# Recognition of Ribosome-Binding Factor A by a Nanobody: A Mutational Case Study

Target, ribosome-binding factor A (bacterial): MYTRSDRIRKALIKEISDIIQRHVKDPRISGIVSVTDVEVSADYKYAKTYVSVFGTEEQKEQTLEALQDSTPYIRSEIGKRVRLRYTPEIEFIRDDSLERGSRITELIDKISRGEL
Starting nanobody: QVQLQESGGGLVQPGGSLRLSCIASGRTSDILSMGWFRQVPGKERTFVSGIDFSGDKTYYVNSVKGRFTISRDRAKNTVYLQMNSLKPEDTAVYYCAAAVEGSPGHYWGQGTQVTVSS

Co-folded model of the target and the binder:
């Protein structure tokens, strides 16, 4: 059973992936970019978008910078594709970063408390 | 959990061919992309080729374009790397990698040795 939040998360994963693959034309984006998760704030105004990049560390860094520079464009495209009262602000985060590791720790803590 | 197992490495002469295979098992429905990396002792793993499962789009580093072809068999959960016109500089351990929804970083296989020598 999927909540409204889960449906929005899945929709954002799908649409952001398509926008990156088909419409973002920045030459700094190299290799394969996979959107591994989207974490949407409770008020739906903010979305952390976790990405995996196949490439060298330099390619990964350049790709992340290009994606972050493209957030106004990506947000505009989301607004055309996903029916939300407010299109969230987008932040791209490498899924192998320390910040991603902290999110995993939080999920483990929730499981331990029976909240998931 | 995803497990990856490579096969198909070996010793070949320059100009020869090899086909690498990577079989994925476990929660394979969550795999987003798979790729091949290679590593020479004392250096970092470097990207060679990858395939995006969303539309089977393929990617290659410039040094292997036209010589290597990546493909997959959805029914067998297997990704292949056909390596033609092999050169001594292609000598390395080749690793299969996967990006999986909900999991940080990449899953890795154990590697398969490719040696190109006369």
């Amino acid at each position: 059973m999927y909540t409204r939040s889960d449906r929005i998360r899945k929709a954002l994963i799908k649409e952001i992936s398509d926008i990156i693959q088909r419409h973002v034309k920045d030459p700094r984006i190299s290799g394969i970019v996979s959107v591994t998760d989207v974490e949407v704030s409770a008020d739906y105004k903010y979305a952390k978008t976790y990405v995996s990049v196949f490439g060298t560390e330099e390619q990964k860094e350049q790709t992340l910078e290009a994606l972050q520079d493209s957030t106004p464009y990506i947000r505009s495209e989301i607004g055309k594709r996903v029916r939300l009262r407010y299109t969230p602000e987008i932040e791209f985060i490498r899924d192998d970063s320390l910040e991603r590791g902290s999110r995993i720790t939080e999920l483990i803590d929730k499981i331990s408390r029976g909240e998931l | 959990q995803v497990q990856l197992q490579e096969s198909g490495g070996g010793l070949v002469q320059p100009g020869g061919s090899l086909r690498l295979s990577c079989i994925a098992s476990g929660r394979t429905s969550d795999i987003l992309s798979m790729g091949w990396f290679r590593q020479v002792p004392g250096k970092e793993r470097t990207f060679v080729s990858g395939i995006d499962f969303s539309g089977d789009k393929t990617y290659y580093v410039n040094s292997v374009k036209g010589r290597f072809t990546i493909s997959r068999d959805r029914a067998k959960n297997t990704v292949y790397l056909q390596m033609n016109s092999l050169k001594p500089e292609d000598t390395a351990v080749y690793y299969c990698a996967a990006a999986v929804e909900g999991s940080p970083g990449h899953y890795w296989g154990q590697g398969t040795q490719v040696t190109v020598s006369s």

Ribosome-binding factor A helps bacteria mature their small ribosomal subunit. The structures and the effects of mutations described here were all computed by scoring modelled interfaces; none was measured in an experiment. Residues are numbered sequentially along each chain, not by an antibody scheme.

The starting nanobody met a mostly strand-built face of the target. At its center lay the target's F54, an exposed aromatic ring contacted by F37 and F47 of the binder's framework and by A99 and H106 of CDR3. H106 also hydrogen-bonded to the target's S52. Nearby, L32 of CDR1 lay against the target's S34 and T36, S33 hydrogen-bonded to S34, and G102 of CDR3 paired with T36, backbone to backbone. At the edges, Y59 of CDR2 covered the target's G31 and I32, while the backbone of G105 hydrogen-bonded to the target's D95.

## 1. K57→N/A99→Y

The first design changed two loops. K57, in CDR2, made only slight contact with the target's Q21; A99, in CDR3, sat against F54. The mutations exchanged a long, charged side chain for a short polar one and a very small side chain for a large aromatic one.

Together they were predicted to be strongly damaging, and the parent was kept. The model no longer placed the binder with confidence, so no new contacts could be read. Crowding by tyrosine beside F54 is a possible reason, but the pair was not separated.

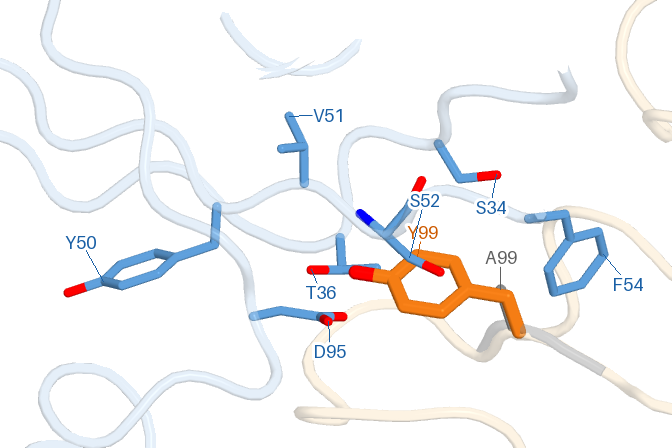
A99→Y, with the old side chain in gray, the new one in orange and target residues, including F54, S52 and T36, in blue; the variant is laid onto the earlier design's pose. The close-ups each come from a single predicted structure, whose polar contacts are dashed; the text goes by what most predictions agree on, which may be fewer bonds.

## 2. D52→Y

D52, in CDR2, only grazed the target's Q21 and I32. The mutation replaced its short, negatively charged side chain with a large aromatic one that keeps a polar hydroxyl.

Computed binding went up by a large margin, and D52→Y was carried forward into a new parent. Y52 now lay against the target's Q21, I32 and V33 and hydrogen-bonded to the backbone of V33. The binder also shifted: K57 gained a hydrogen bond to the backbone of Q21 and E44 reached T56, while F47 lost its contact with G55. Tyrosine probably suited this mixed patch because it offers both a broad nonpolar surface and a polar group.

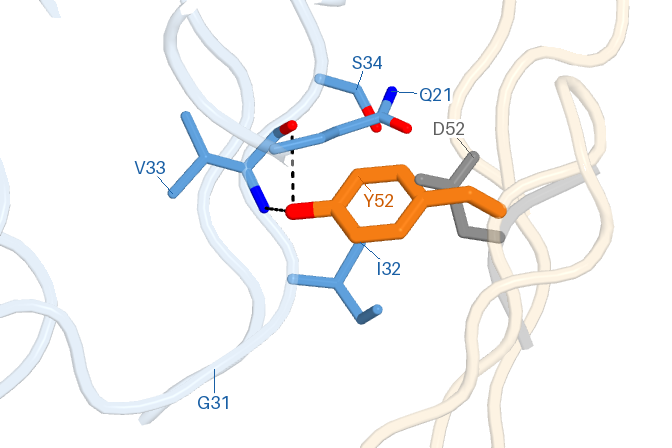
D52→Y beside the target's Q21, G31, I32, V33 and S34.

## 3. E101→D

E101, in CDR3, lightly touched the target's R9, K10, I13 and T36. Aspartate preserves the negative charge but is shorter by one methylene group.

This design was predicted to bind far worse than the parent, which stayed in place. The binder could not be positioned confidently. Since the charge was unchanged, the shorter reach is the likelier cause, though such light contacts hardly account for so large an effect.

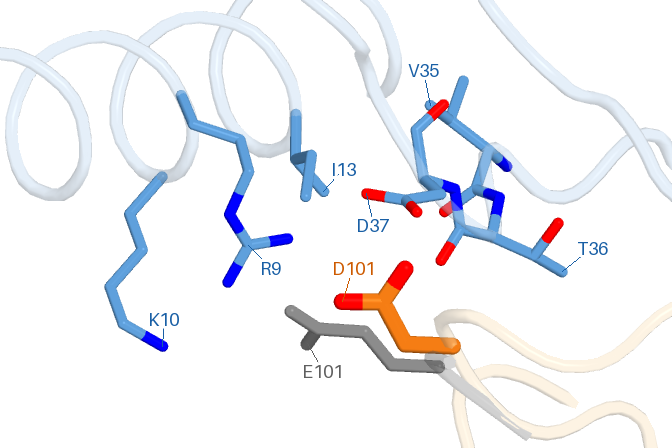
E101→D near the target's R9, K10, I13, V35, T36 and D37, with the variant laid onto the earlier design's pose.

## 4. Y52→E/P104→H

Here the parent's Y52, with its contacts to Q21, I32 and V33, became glutamate. In CDR3, P104, which rested against the target's D95, became histidine.

The combination was predicted to be damaging, and neither mutation was kept. E52 hydrogen-bonded to Q21 and still touched I32, but its contacts with V33 were gone. In a shifted pose, H104 hydrogen-bonded to the target's D37 and also met Y50; E101 gained I13, and E44 lost T56. The new polar contacts apparently did not make up for the lost aromatic surface, although the contribution of H104 remains unknown.

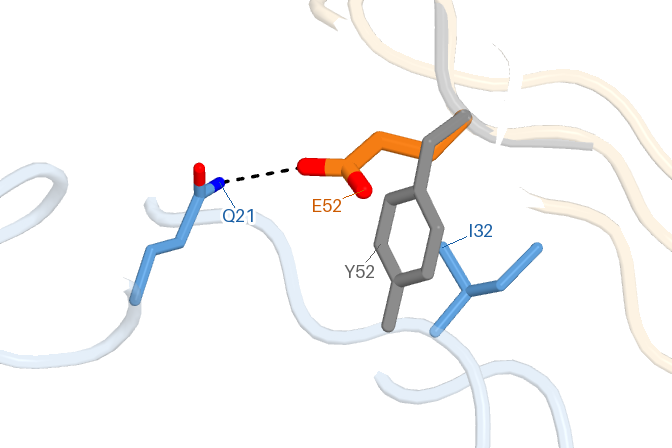
Y52→E near the target's Q21 and I32, with the old binder laid onto the new pose.

## 5. V100→H

V100, in CDR3, came only marginally near the target's T36. Histidine is larger, polar and aromatic.

The mutation was predicted to be strongly deleterious, so the parent remained. No reliable placement emerged. V100 contributed little direct contact, so the loss may reflect a need for a nonpolar side chain within the loop itself.

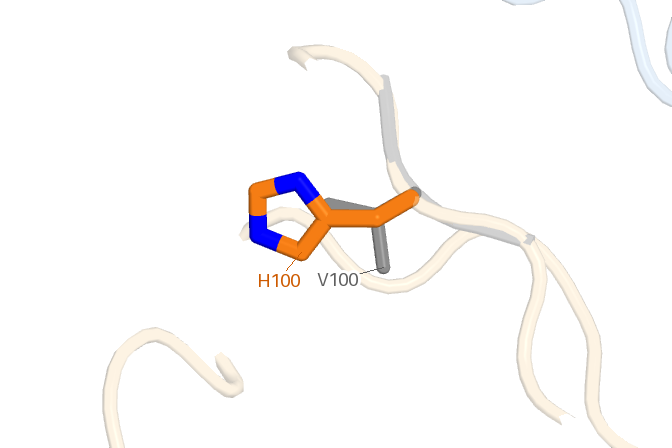
V100→H, with the variant laid onto the earlier design's pose; no target residue is close enough to be drawn.

## 6. Y52→D/K57→N

This design returned position 52 to aspartate and shortened K57 to asparagine. In the parent, Y52 covered Q21, I32 and V33, while K57 hydrogen-bonded to the backbone of Q21 but lay close to the target's K25, a like charge.

Predicted binding was worse, and the parent was retained. D52 kept only I32, N57 made faint contact with Q21 and I32, and E44 lost T56. The loss of tyrosine's surface is a likely contributor, in keeping with the earlier gain from D52→Y; relieving the repulsion at position 57 did not visibly compensate.

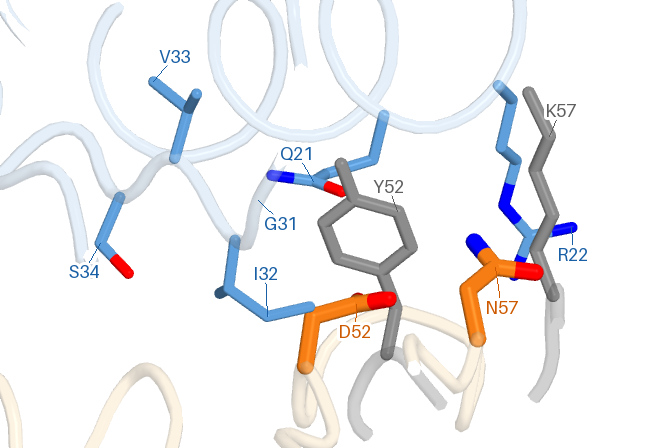
Y52→D/K57→N near the target's Q21, R22, G31, I32, V33 and S34.

## 7. K57→T/G102→L

K57 was changed again, this time to threonine, a small, neutral residue with a hydroxyl. In CDR3, G102, which paired with T36 through its backbone, became leucine.

The pair was predicted to be tolerated, with binding about equal to the parent's, and was not carried forward. T57 hydrogen-bonded to Q21, and L102 kept the backbone pairing while its side chain reached the target's D37. Preservation of these hydrogen-bonding links may explain the neutral result.

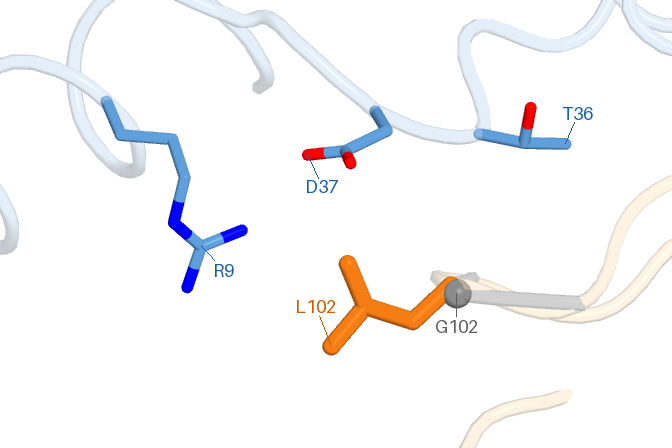
G102→L near the target's R9, T36 and D37.

## 8. V100→T

V100 was tested once more, with threonine, which is close to valine in size and shape but carries a hydroxyl.

Computed binding went down sharply, and the parent stood. Again the complex had no dependable pose. Because threonine nearly matches valine's size, polarity is the more plausible problem, and that would also fit histidine; the parent's contacts alone do not show why.

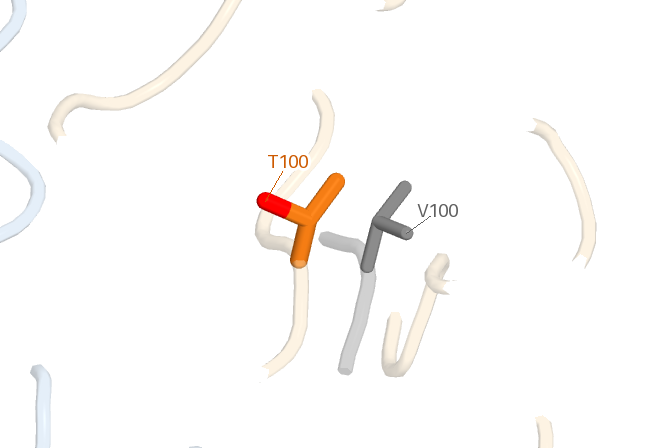
V100→T; no target residue is close enough to be drawn.

## 9. L32→F/G102→N

L32, in CDR1, lay against S34 and T36. It became phenylalanine, while G102, with its backbone pairing to T36, became asparagine.

Together these mutations were predicted to be highly damaging and were dropped. The model gave no trustworthy arrangement. The bulkier ring may have fitted poorly against the strand, but asparagine could equally have been responsible.

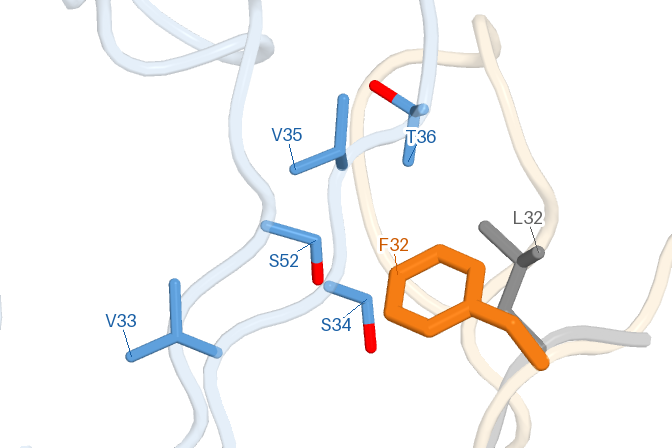
L32→F near the target's V33, S34, V35, T36 and S52, with the variant laid onto the earlier design's pose.

## 10. I51→L

I51, in CDR2, had slight contact with the target's I32. Leucine is equally nonpolar and has the same number of atoms, but branches differently.

The change was predicted to be neutral, and the parent was kept. L51 still met I32 lightly, and E101 gained contact with I13. Such a conservative exchange at a marginal contact would be expected to matter little.

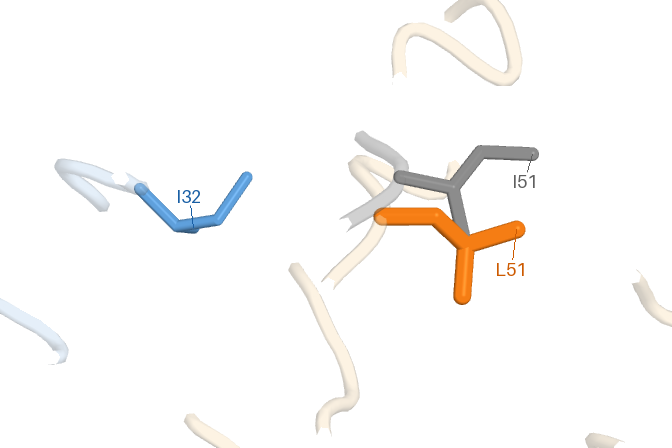
I51→L near the target's I32.

## 11. G35→L

G35, at the end of CDR1, lay close to F54 without making substantial contact. Leucine adds a sizeable nonpolar side chain where there was none.

This was predicted to be severely damaging, leaving the parent unchanged. The binding pose became uncertain. There was probably too little room for the added bulk.

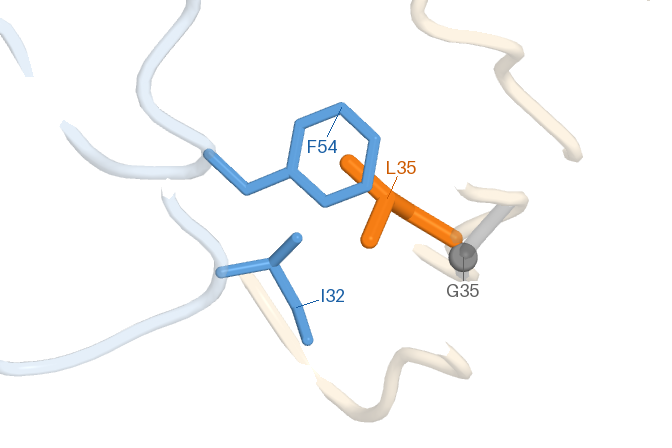
G35→L near the target's I32 and F54, with the variant laid onto the earlier design's pose.

## 12. G35→V

The same glycine was then replaced by valine, smaller than leucine but branched next to the backbone.

Predicted binding again fell far below the parent's, and the mutation was not adopted. No confident placement was obtained. Crowding is consistent with both substitutions.

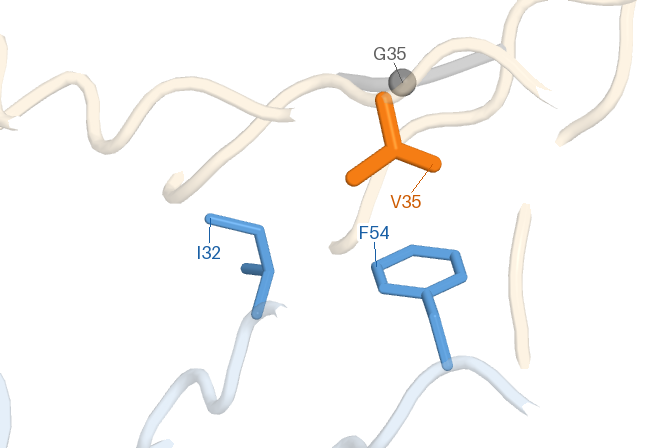
G35→V near the target's I32 and F54.

## 13. Y59→T/S103→L

Y59, in CDR2, covered the target's S30, G31 and I32. It became threonine, much smaller but still able to hydrogen-bond. S103, in CDR3, which lightly touched T36 and D95, became leucine.

The pair was predicted to be advantageous, and both mutations were carried forward into a new parent. T59 hydrogen-bonded to the backbone of S30 and to the target's Q59 while still touching G31 and I32. F47 gained G55 and T56, and V61 gained T56. In exchange, E44 lost T56, K57 its bond to Q21, and G105 its bond to D95. The smaller side chain may have allowed a closer fit here; L103 kept only a slight contact with T36, and its share is unresolved.

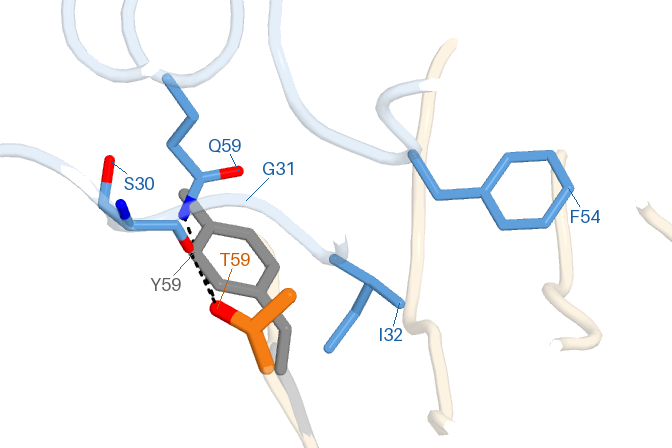
Y59→T near the target's S30, G31, I32, F54 and Q59, with the old binder laid onto the new pose.

## 14. L32→I/A97→V

L32 was now changed to isoleucine, alongside A97 to valine in CDR3. L32 contacted S34 and T36; A97 contacted F54.

Despite modest chemical changes, the design was predicted to bind far worse than the parent, which was retained. Both new residues kept their predecessors' contacts, but the pose shifted: F47 exchanged G55 and T56 for G31 and I32, and Y52 lost S34. Altered side-chain shape may have disturbed the fit, though the two mutations cannot be told apart.

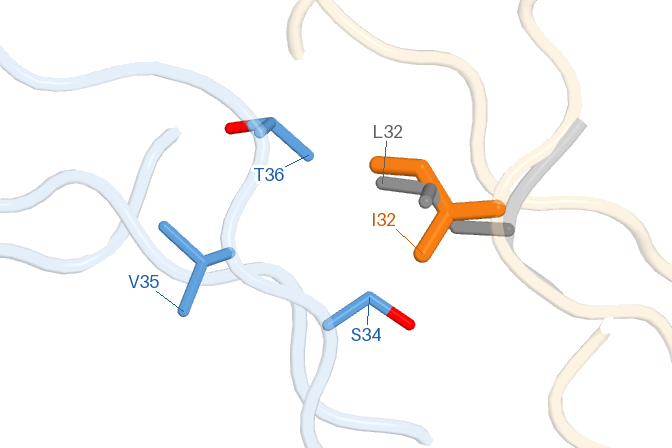
L32→I near the target's S34, V35 and T36.

## 15. A98→D

A98, in CDR3, just reached F54. Aspartate introduces a negative charge near that ring.

The mutation was predicted to be strongly deleterious and was rejected. D98 still grazed F54, and Y52 gained a hydrogen bond to the backbone of V33, but contacts from Y52 to S34 and from T59 to G31 disappeared. Placing a charge in nonpolar surroundings is a likely cost.

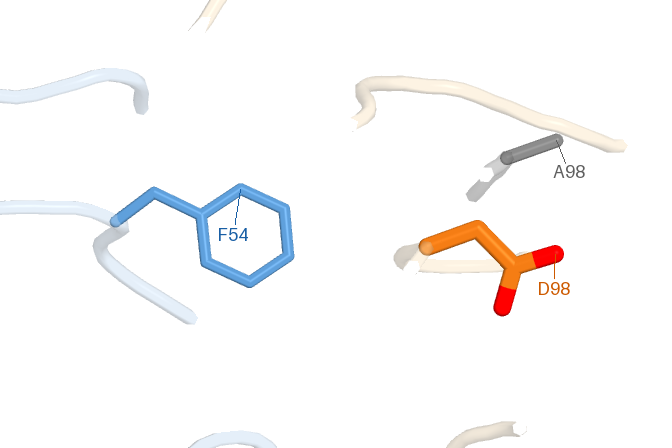
A98→D near the target's F54.

## 16. G50→N

G50, beside CDR2's contact surface, came slightly into contact with I32. Asparagine adds a polar side chain at this glycine.

Computed binding dropped steeply, and the parent was maintained. The model lost its confident pose. Added bulk offers a simple explanation, though polarity changed too.

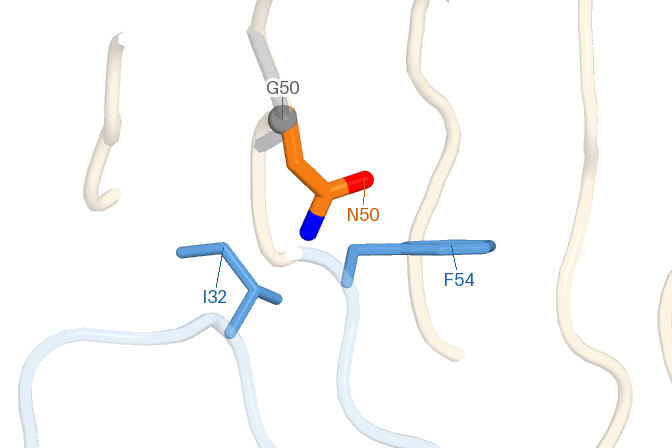
G50→N near the target's I32 and F54, with the variant laid onto the earlier design's pose.

## 17. Y52→W/A97→N

In the parent, Y52 spanned Q21, I32, V33 and S34, and A97 touched F54. The mutations introduced a larger aromatic residue at position 52 and a polar one at 97.

Together they were predicted to be very damaging, and the parent was left as it was. No reliable contacts remained to interpret. Asparagine's polarity beside F54 may have been unfavorable, but tryptophan's effect was not isolated.

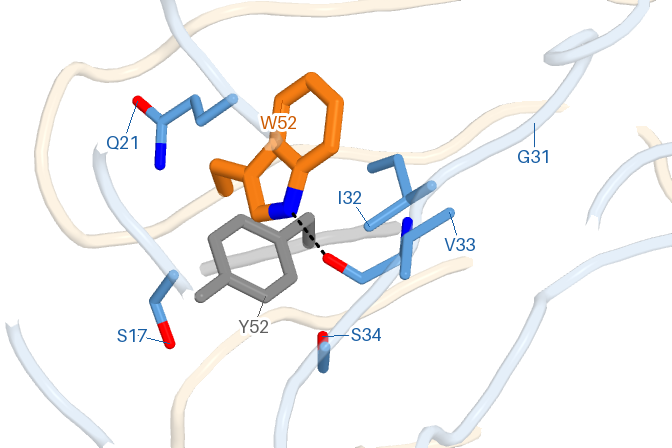
Y52→W near the target's S17, Q21, G31, I32, V33 and S34.

## The best design

The overall best was the parent from the thirteenth design, carrying D52→Y, Y59→T and S103→L. It was predicted to bind far better than the starting nanobody, with a confidently modelled interface.

Final nanobody: QVQLQESGGGLVQPGGSLRLSCIASGRTSDILSMGWFRQVPGKERTFVSGIYFSGDKTTYVNSVKGRFTISRDRAKNTVYLQMNSLKPEDTAVYYCAAAVEGLPGHYWGQGTQVTVSS

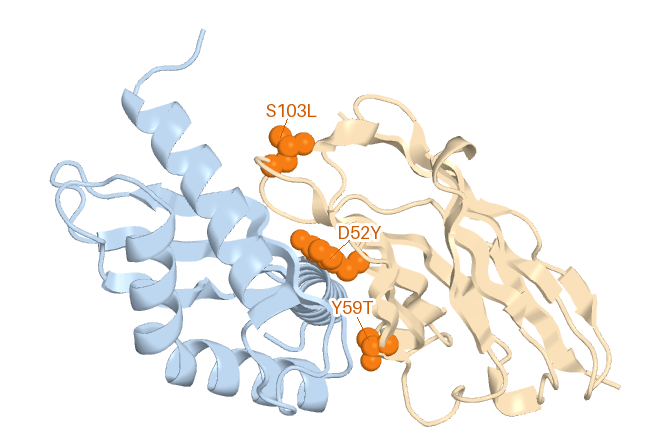
The whole final complex, with the target in pale blue, the binder in pale orange and the side chains that differ from the start as orange spheres.

## What this target wants from a binder

The predictions favor a compact, largely nonpolar center around the target's F54, formed by F37, F47, A97, A99 and H106 of the binder, with H106 also bonding to S52. Glycine is favored at position 35, where both larger residues failed in the models, and at 50, where asparagine did. A charge at 98 is best avoided. V100 should stay nonpolar, even though it hardly meets the target.

Across Q21, I32, V33 and S34, tyrosine at position 52 is the clearest preference: it far outperformed aspartate in the direct comparison. Glutamate and tryptophan fared poorly only in combinations. Threonine at 59 suits the S30–I32 edge and the target's Q59, but its benefit came together with leucine at 103.

Leucine at 32 and the backbone pairing of G102 with T36 are worth preserving. Leucine at 102 was tolerated alongside threonine at 57, so glycine is not strictly required there. Glutamate at 101 is favored over the shorter aspartate. Changes at 32, 97 and 99 appeared only in damaging pairs, so caution is advisable there, but the individual effects remain open.